The target is a HEPN domain-containing protein from Bacteroidota, and the sequence used may be one domain of a longer chain. HEPN domains are small helical bundles, many of them found in bacterial toxin-antitoxin systems.

Target sequence: MKNMSVAIDELHQKAMKLAEEAYDSKQAGKPESAQAAYLSAFEYEKAAAMLLINEYDHEPSRSVLFRSAACLLLNLPFPTLLHLREAERMVAHGLSGNPRQKLPMNCGRPGQN

The site is a mostly helical surface with a greasy centre around the target's M16, A19 and L72, acidic residues E20 and D24 to one side, and a loop near the C-terminus running through P104, R109 and P110. The binder is an 85-residue helical minibinder.

Starting binder: MTLEEYKERMRRYVNEKNAEALEELAEDAVENLDDIKALKYLVGFLFMFLAFSLDEEFYRQVEKIAEKWEKAVEKKARRKRRAAA

Predicted complex (target, then binder):
């Protein structure tokens, strides 16, 4: 059985790879491909974050994972209301633990334009 | 150096958590890469890595580098627009 930290790292790394693919697709003028890659990245990052849902002392990883999952949805070229609600749920999960005043807020830079 | 070489070095230095090398790379890119679209791409690429950073100390070091770099790229872009007019 894998250690929870190893499982989180594997899921997080998959999400990062897909986010890079999404960013490359967006910059290449292929927003539909970027959309698919961002959504796939979101599912992996959400899965990683959810492993820490009840691990309130596992900071800053817990807060970062929920925030980055939300940010992936906010980077979608074609976000729907359902995507935005899901992003709000990710933020709410992160805040339900032990919120961080110093949590980075740079969602608006990677892939948002 | 090419855009792809800058990307590869950026990945490496982020993985190594080497903020000093990232700063030097950013400065080198602004000086030596004339393609403004490529420079803006690299700035966005760095911010993408920051969004996923689980290391708060490294994040803070690099965040300041990225912000300084973004401003330098925009300044270079304005100079090139004026020169083209």
């Amino acid at each position: 059985m894998k250690n929870m930290s190893v499982a989180i790292d594997e899921l997080h790394q998959k999400a990062m790879k897909l986010a890079e693919e999404a960013y490359d697709s967006k910059q290449a003028g292929k927003p539909e491909s970027a959309q698919a890659a961002y959504l796939s990245a979101f599912e992996y990052e959400k899965a990683a974050a959810m492993l820490l849902i009840n691990e309130y002392d596992h900071e800053p990883s817990r807060s970062v994972l929920f925030r980055s999952a939300a940010c992936l949805l906010l980077n979608l070229p074609f976000p729907t209301l359902l995507h935005l609600r899901e992003a709000e749920r990710m933020v709410a999960h992160g805040l339900s633990g032990n919120p961080r005043q110093k949590l980075p807020m740079n969602c608006g830079r990677p892939g948002q334009n | 150096m090419t855009l792809e070489e800058y990307k590869e070095r950026m990945r490496r230095y982020v993985n190594e958590k080497n903020a000093e090398a990232l700063e030097e790379l950013a400065e080198d890119a602004v000086e030596n890469l004339d393609d403004i679209k490529a420079l803006k791409y690299l700035v966005g690429f760095l911010f993408m890595f920051l969004a996923f950073s689980l290391d708060e100390e490294f994040y803070r070091q690099v965040e300041k580098i990225a912000e300084k770099w973004e401003k330098a790229v925009e300044k270079k872009a304005r100079r090139k627009r004026r020169a083209a007019a």

In the starting model, the binder's helix 3 lay across the greasy centre, with F52 as its main anchor. K7 and R11 on helix 1 paired with the target's D24 and E20, and helix 4 reached the C-terminal loop. Everything here, structures and binding effects alike, came from computation and not from experiment. Each trial was compared with the template, the best design up to that point.

The first trial made two changes: F to N at position 47 on helix 3, and E to L at position 56 on helix 4. F47 had packed against the target's R109 and P110, while E56 only came near K102. Introduced into the binder together, the changes gave an affinity predicted to be improved, and both were carried forward. In the new model N47 rested on the target's G108, and L56 packed on V64, Q101 and L103. The binder's E70 lost its salt bridge with R109. Greasy L56 probably suits V64 and L103 better than a charged residue, but the pair was never separated.

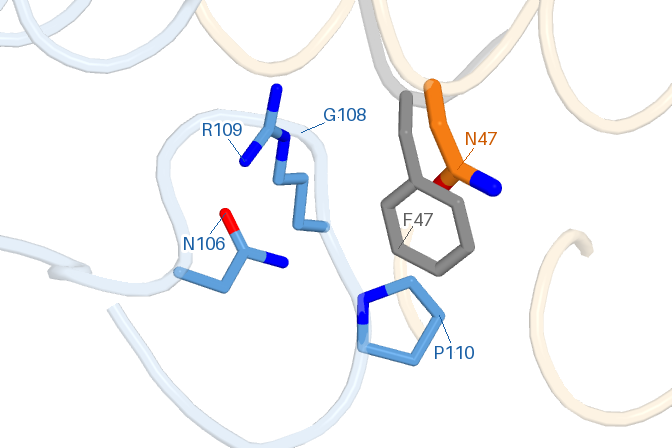
Close-up of F47N, with the old side chain in gray, the new one in orange and the target's N106, G108, R109 and P110 in blue. Only one of the repeated predictions is pictured each time, with dashes for its possible hydrogen bonds; the description keeps to bonds found in a majority of the models.

The next trial changed E to K at position 31, on helix 2, where the glutamate had no lasting contact with the target. Put simply, the binder was predicted to stick to the target just as before, so the template stayed as it was. K31 made no lasting contact either. Reversing a charge this far from the interface probably matters little.

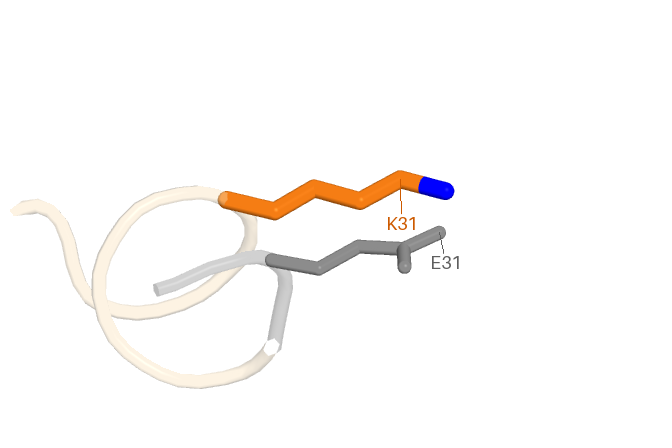
Close-up of E31K, where no target residue is close enough to be drawn.

Two changes followed: Y to N at position 41 on helix 3, and L to R at position 54 in the loop after it. Y41 had packed on the target's Y23 and Q27 and hydrogen-bonded to D24, with a further backbone hydrogen bond to Y23. L54 had packed on H12 and L65. When both were introduced into the template, predicted binding improved, and they became part of it. N41 kept the backbone bond and the Q27 contact. R54 formed a salt bridge with the target's D9, hydrogen-bonded to S61 and packed on S61, V64 and L65. The new charge pairing is the likelier source of the gain, though the trial can't prove it.

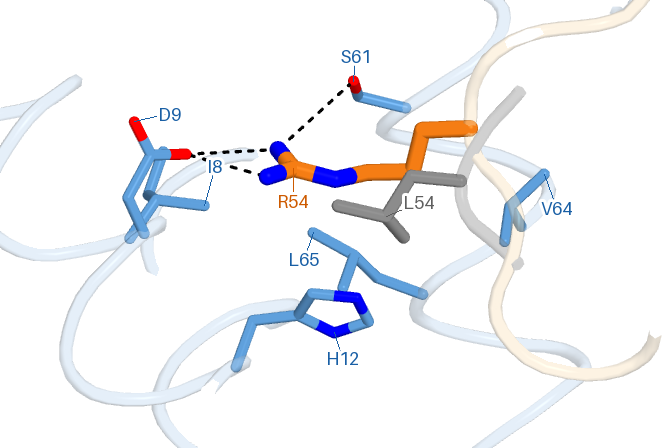
Close-up of L54R, with the target's I8, D9, H12, S61, V64 and L65.

Attention moved to helix 3, with M to F at position 48. The methionine had packed on the target's A19 and E20. Introduced into the binder, this change gave an affinity predicted to be badly compromised, and it was dropped. F48 still packed on A19 but touched Y38 in place of E20, while the binder's F52 lost A19 and R54 lost L65. The bulkier, stiffer ring may have disturbed its neighbours.

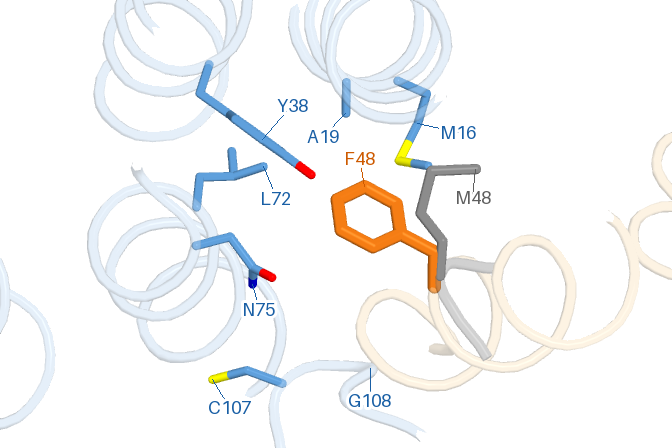
Close-up of M48F, with the target's M16, A19, Y38, L72, N75, C107 and G108.

The following trial paired K to W at position 40 on helix 3 with L to E at position 56 on helix 4. K40 had only come near the target's Y23, whereas L56 had packed on P60 and Q101. Put simply, these changes were predicted to make the binder stick to the target much less tightly, and neither was kept. The model offered no reliable placement, so there are no new contacts to read. Losing a greasy side chain at 56 may have hurt, but the tryptophan came with it and blame can't be divided.

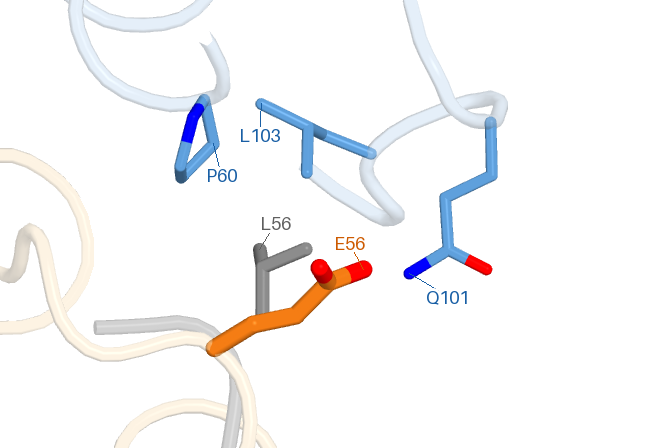
Close-up of L56E laid onto the earlier design's pose, with the target's P60, Q101 and L103.

Another pair came next: K to N at position 7 on helix 1, and N to Y at position 47 on helix 3. K7 had formed a salt bridge with the target's D24; N47 had no lasting contact in the current template. When the two were introduced, predicted binding was greatly weakened, and the template was left alone. The new complex could not be placed with confidence. Asparagine has no charge to offer D24, which may be part of the reason, but the tyrosine's share is unknown.

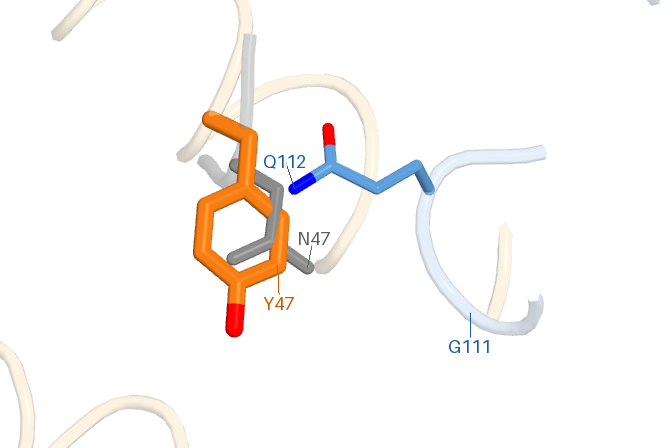
Close-up of N47Y laid onto the earlier design's pose, with the target's G111 and Q112.

Position 7 was then tested alone, with K to W. The lysine's partner was again the target's D24, through a salt bridge. Introduced into the binder, the change gave an affinity predicted to be severely compromised, and it was not carried forward. Once more the model settled on no dependable pose. Tryptophan is large and uncharged, so it could not replace the lysine's pairing with an acidic residue, which is a plausible cause.

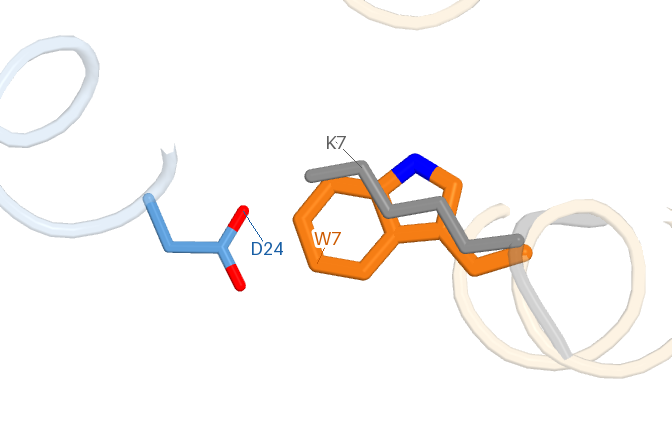
Close-up of K7W laid onto the earlier design's pose, with the target's D24.

Further along helix 1, N was changed to Q at position 15, a residue without steady contact with the target. Put simply, the binder was predicted to hold the target as tightly as before, and the template did not change. Q15 also made no steady contact. The two side chains are both polar and uncharged, and neither appears to take part in binding.

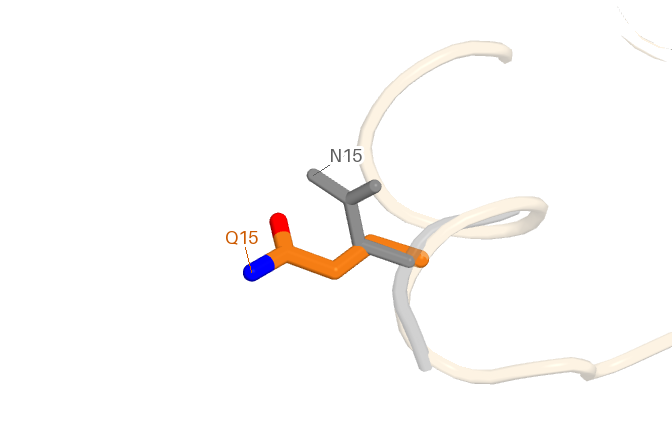
Close-up of N15Q, where no target residue is close enough to be drawn.

On helix 4, K was changed to E at position 75, again at a residue that did not reach the target. When this was introduced into the template, predicted binding was left essentially unchanged, and the change was not adopted. E75 touched nothing on the target. The binder's F45 lost a backbone hydrogen bond to the target's Y23 in this model, with no clear predicted cost. Position 75 probably lies too far out for its charge to count.

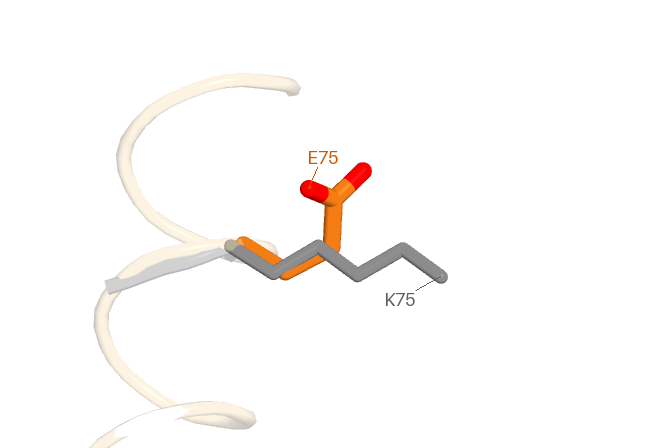
Close-up of K75E, where no target residue is close enough to be drawn.

The next trial changed A to N at position 51 on helix 3. The alanine had sat near the target's V64 and S68 without firm contact. Introduced into the binder, this single change gave an affinity predicted to be improved, and it joined the template. The side chain of N51 hydrogen-bonded to the backbone of the target's C107, and the residue's own backbone bonded to R67. The binder's Y59 lost its packing on P104. Alanine's side chain cannot hydrogen-bond, so the new bond to C107 is a reasonable explanation.

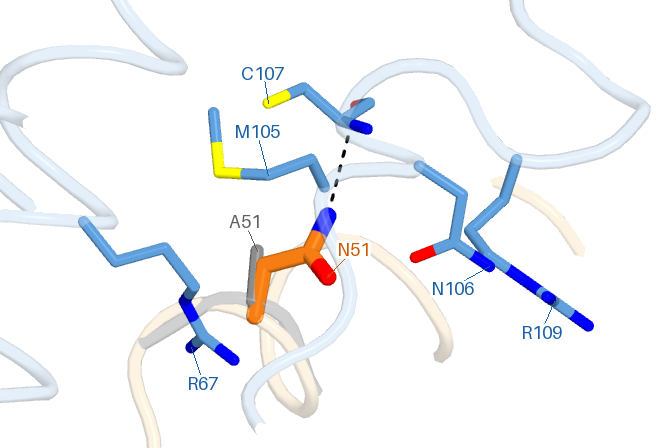
Close-up of A51N, with the target's R67, M105, N106, C107 and R109.

Two changes were then combined: R to A at position 54 in the loop, and E to D at position 70 on helix 4. R54 had its salt bridge with the target's D9, a hydrogen bond to S61 and packing on H12, S61, V64 and L65. E70 had a salt bridge with R109. Put simply, the pair was predicted to make the binder stick far less tightly, and it was rejected. A54 only came near P60 and V64, and D70 held nothing steadily. Alanine has neither the charge nor the reach of arginine, which probably contributed, though the loss at 70 came at the same time.

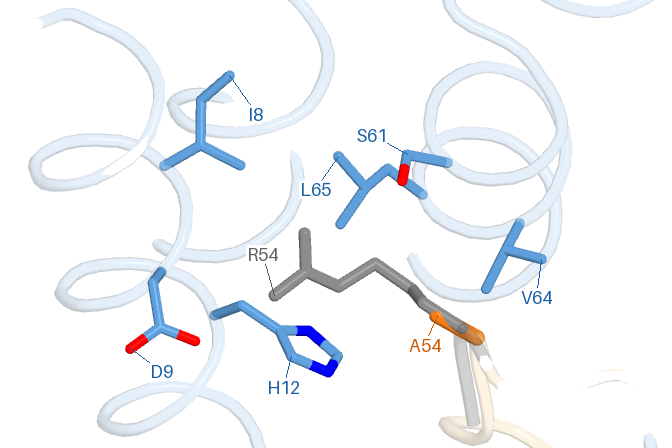
Close-up of R54A, with the target's I8, D9, H12, S61, V64 and L65.

Next door in the loop, S was changed to I at position 53. The serine had come near the target's V64 but made no firm contact. When the change was introduced into the template, predicted binding improved, and it was carried forward. I53 sat near V64 much as the serine had. Elsewhere the binder's F49 gained E20, N51 gained C71 and L56 gained Q101, while M48 lost A19. The contacts at 53 itself don't explain the gain; small shifts in neighbouring residues may.

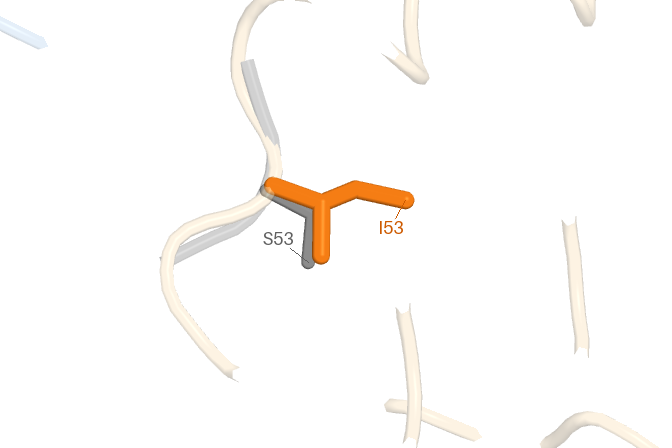
Close-up of S53I, where no target residue is close enough to be drawn.

Position 48 on helix 3 came up again, this time with M to D. The methionine was now packing on the target's E20. Introduced into the binder, the change gave an affinity predicted to be heavily compromised, and the template kept its methionine. No trustworthy pose emerged. Aspartate would bring a negative charge towards the negative E20, a likely source of repulsion.

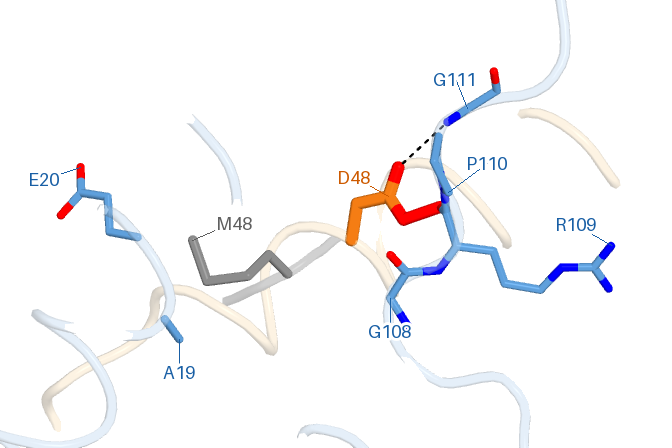
Close-up of M48D, with the target's A19, E20, G108, R109, P110 and G111.

Also on helix 3, G was changed to L at position 44, where the glycine ran close to the target's Y23 without a firm contact. Put simply, the binder was predicted to stick to the target much less tightly, and the glycine stayed. The model could not place the complex reliably. Leucine adds a bulky side chain where there was none, and there may be no room for it.

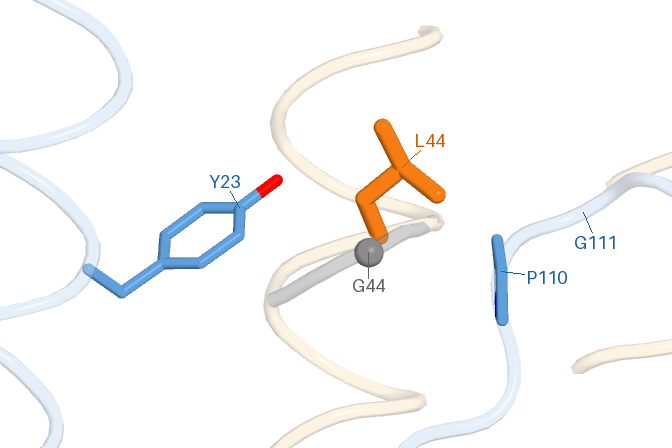
Close-up of G44L, with the target's Y23, P110 and G111.

A third substitution at position 48 was M to W, with the methionine still packed on the target's E20. When it was introduced into the template, predicted binding was again greatly weakened, and the change was discarded. There was no dependable pose to inspect. Tryptophan is greasy but much larger than methionine, so excess bulk is the likeliest objection.

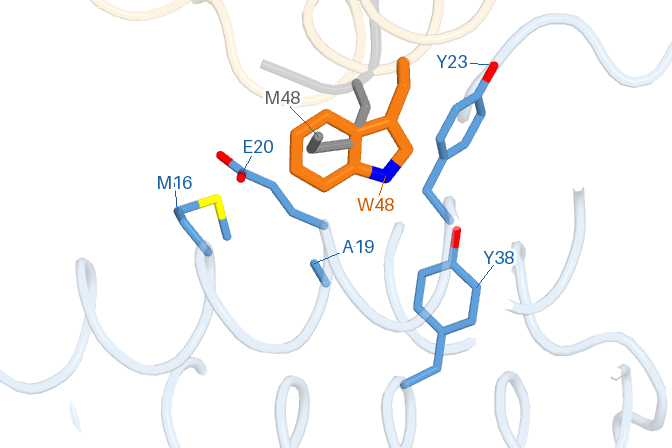
Close-up of M48W, with the target's M16, A19, E20, Y23 and Y38.

The last trial changed N to D at position 41 on helix 3. The asparagine had a backbone hydrogen bond to the target's Y23 and packed on Q27. Introduced into the binder, the change gave an affinity predicted to be conserved, so N41 remained. D41 kept both contacts and added a hydrogen bond to Y23, but it also set a negative charge close to the target's D24. The gain and the repulsion may roughly cancel.

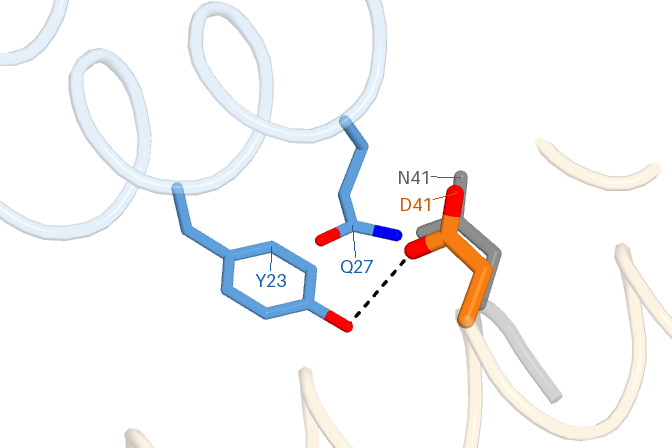
Close-up of N41D, with the target's Y23 and Q27.

The best design therefore carries F47N, E56L, Y41N, L54R, A51N and S53I, and is predicted to bind far better than the starting one.

Final binder: MTLEEYKERMRRYVNEKNAEALEELAEDAVENLDDIKALKNLVGFLNMFLNFIRDLEFYRQVEKIAEKWEKAVEKKARRKRRAAA

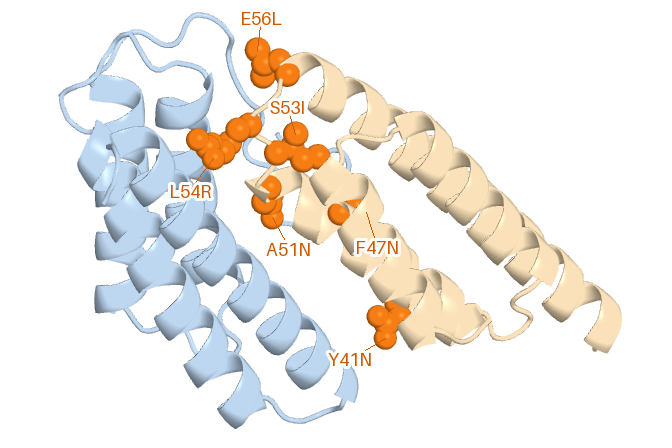
The whole final complex, with the target in pale blue, the binder in pale orange and the side chains that differ from the start as orange spheres.

For this target, the predictions favor a greasy helix 3 over the centre of the site, with charged residues around it. F52 is the modelled anchor, packing on the target's H12, M16, A19 and L72 among others, and it was never varied. Position 48 favors methionine: phenylalanine, tryptophan and aspartate were all predicted to be far worse, so both large rings and negative charge are best avoided there. Glycine at 44 also looks worth keeping, since leucine fared badly.

Around that core, the target's acidic residues call for positive partners. Lysine at 7 faces D24, and losing it was costly in both trials, one of them a change at that position alone. Arginine at 54 faces D9; it arrived with one change and was removed with another, so its value is likely but not isolated. R11 pairs with E20 and was not tested. Asparagine at 51 has the cleanest support among the polar contacts, as it was changed alone and reached the backbone of C107.

Other lessons are looser. Leucine at 56 seems to suit the surface around P60 and Q101 better than glutamate, but it was always changed alongside something else. The same doubt covers asparagine at 47. Position 41 tolerates asparagine or aspartate about equally, and isoleucine at 53 helps for reasons the contacts don't show. Changes at 15, 31 and 75, away from the interface, are predicted to do little, so effort is better spent where the binder meets the target.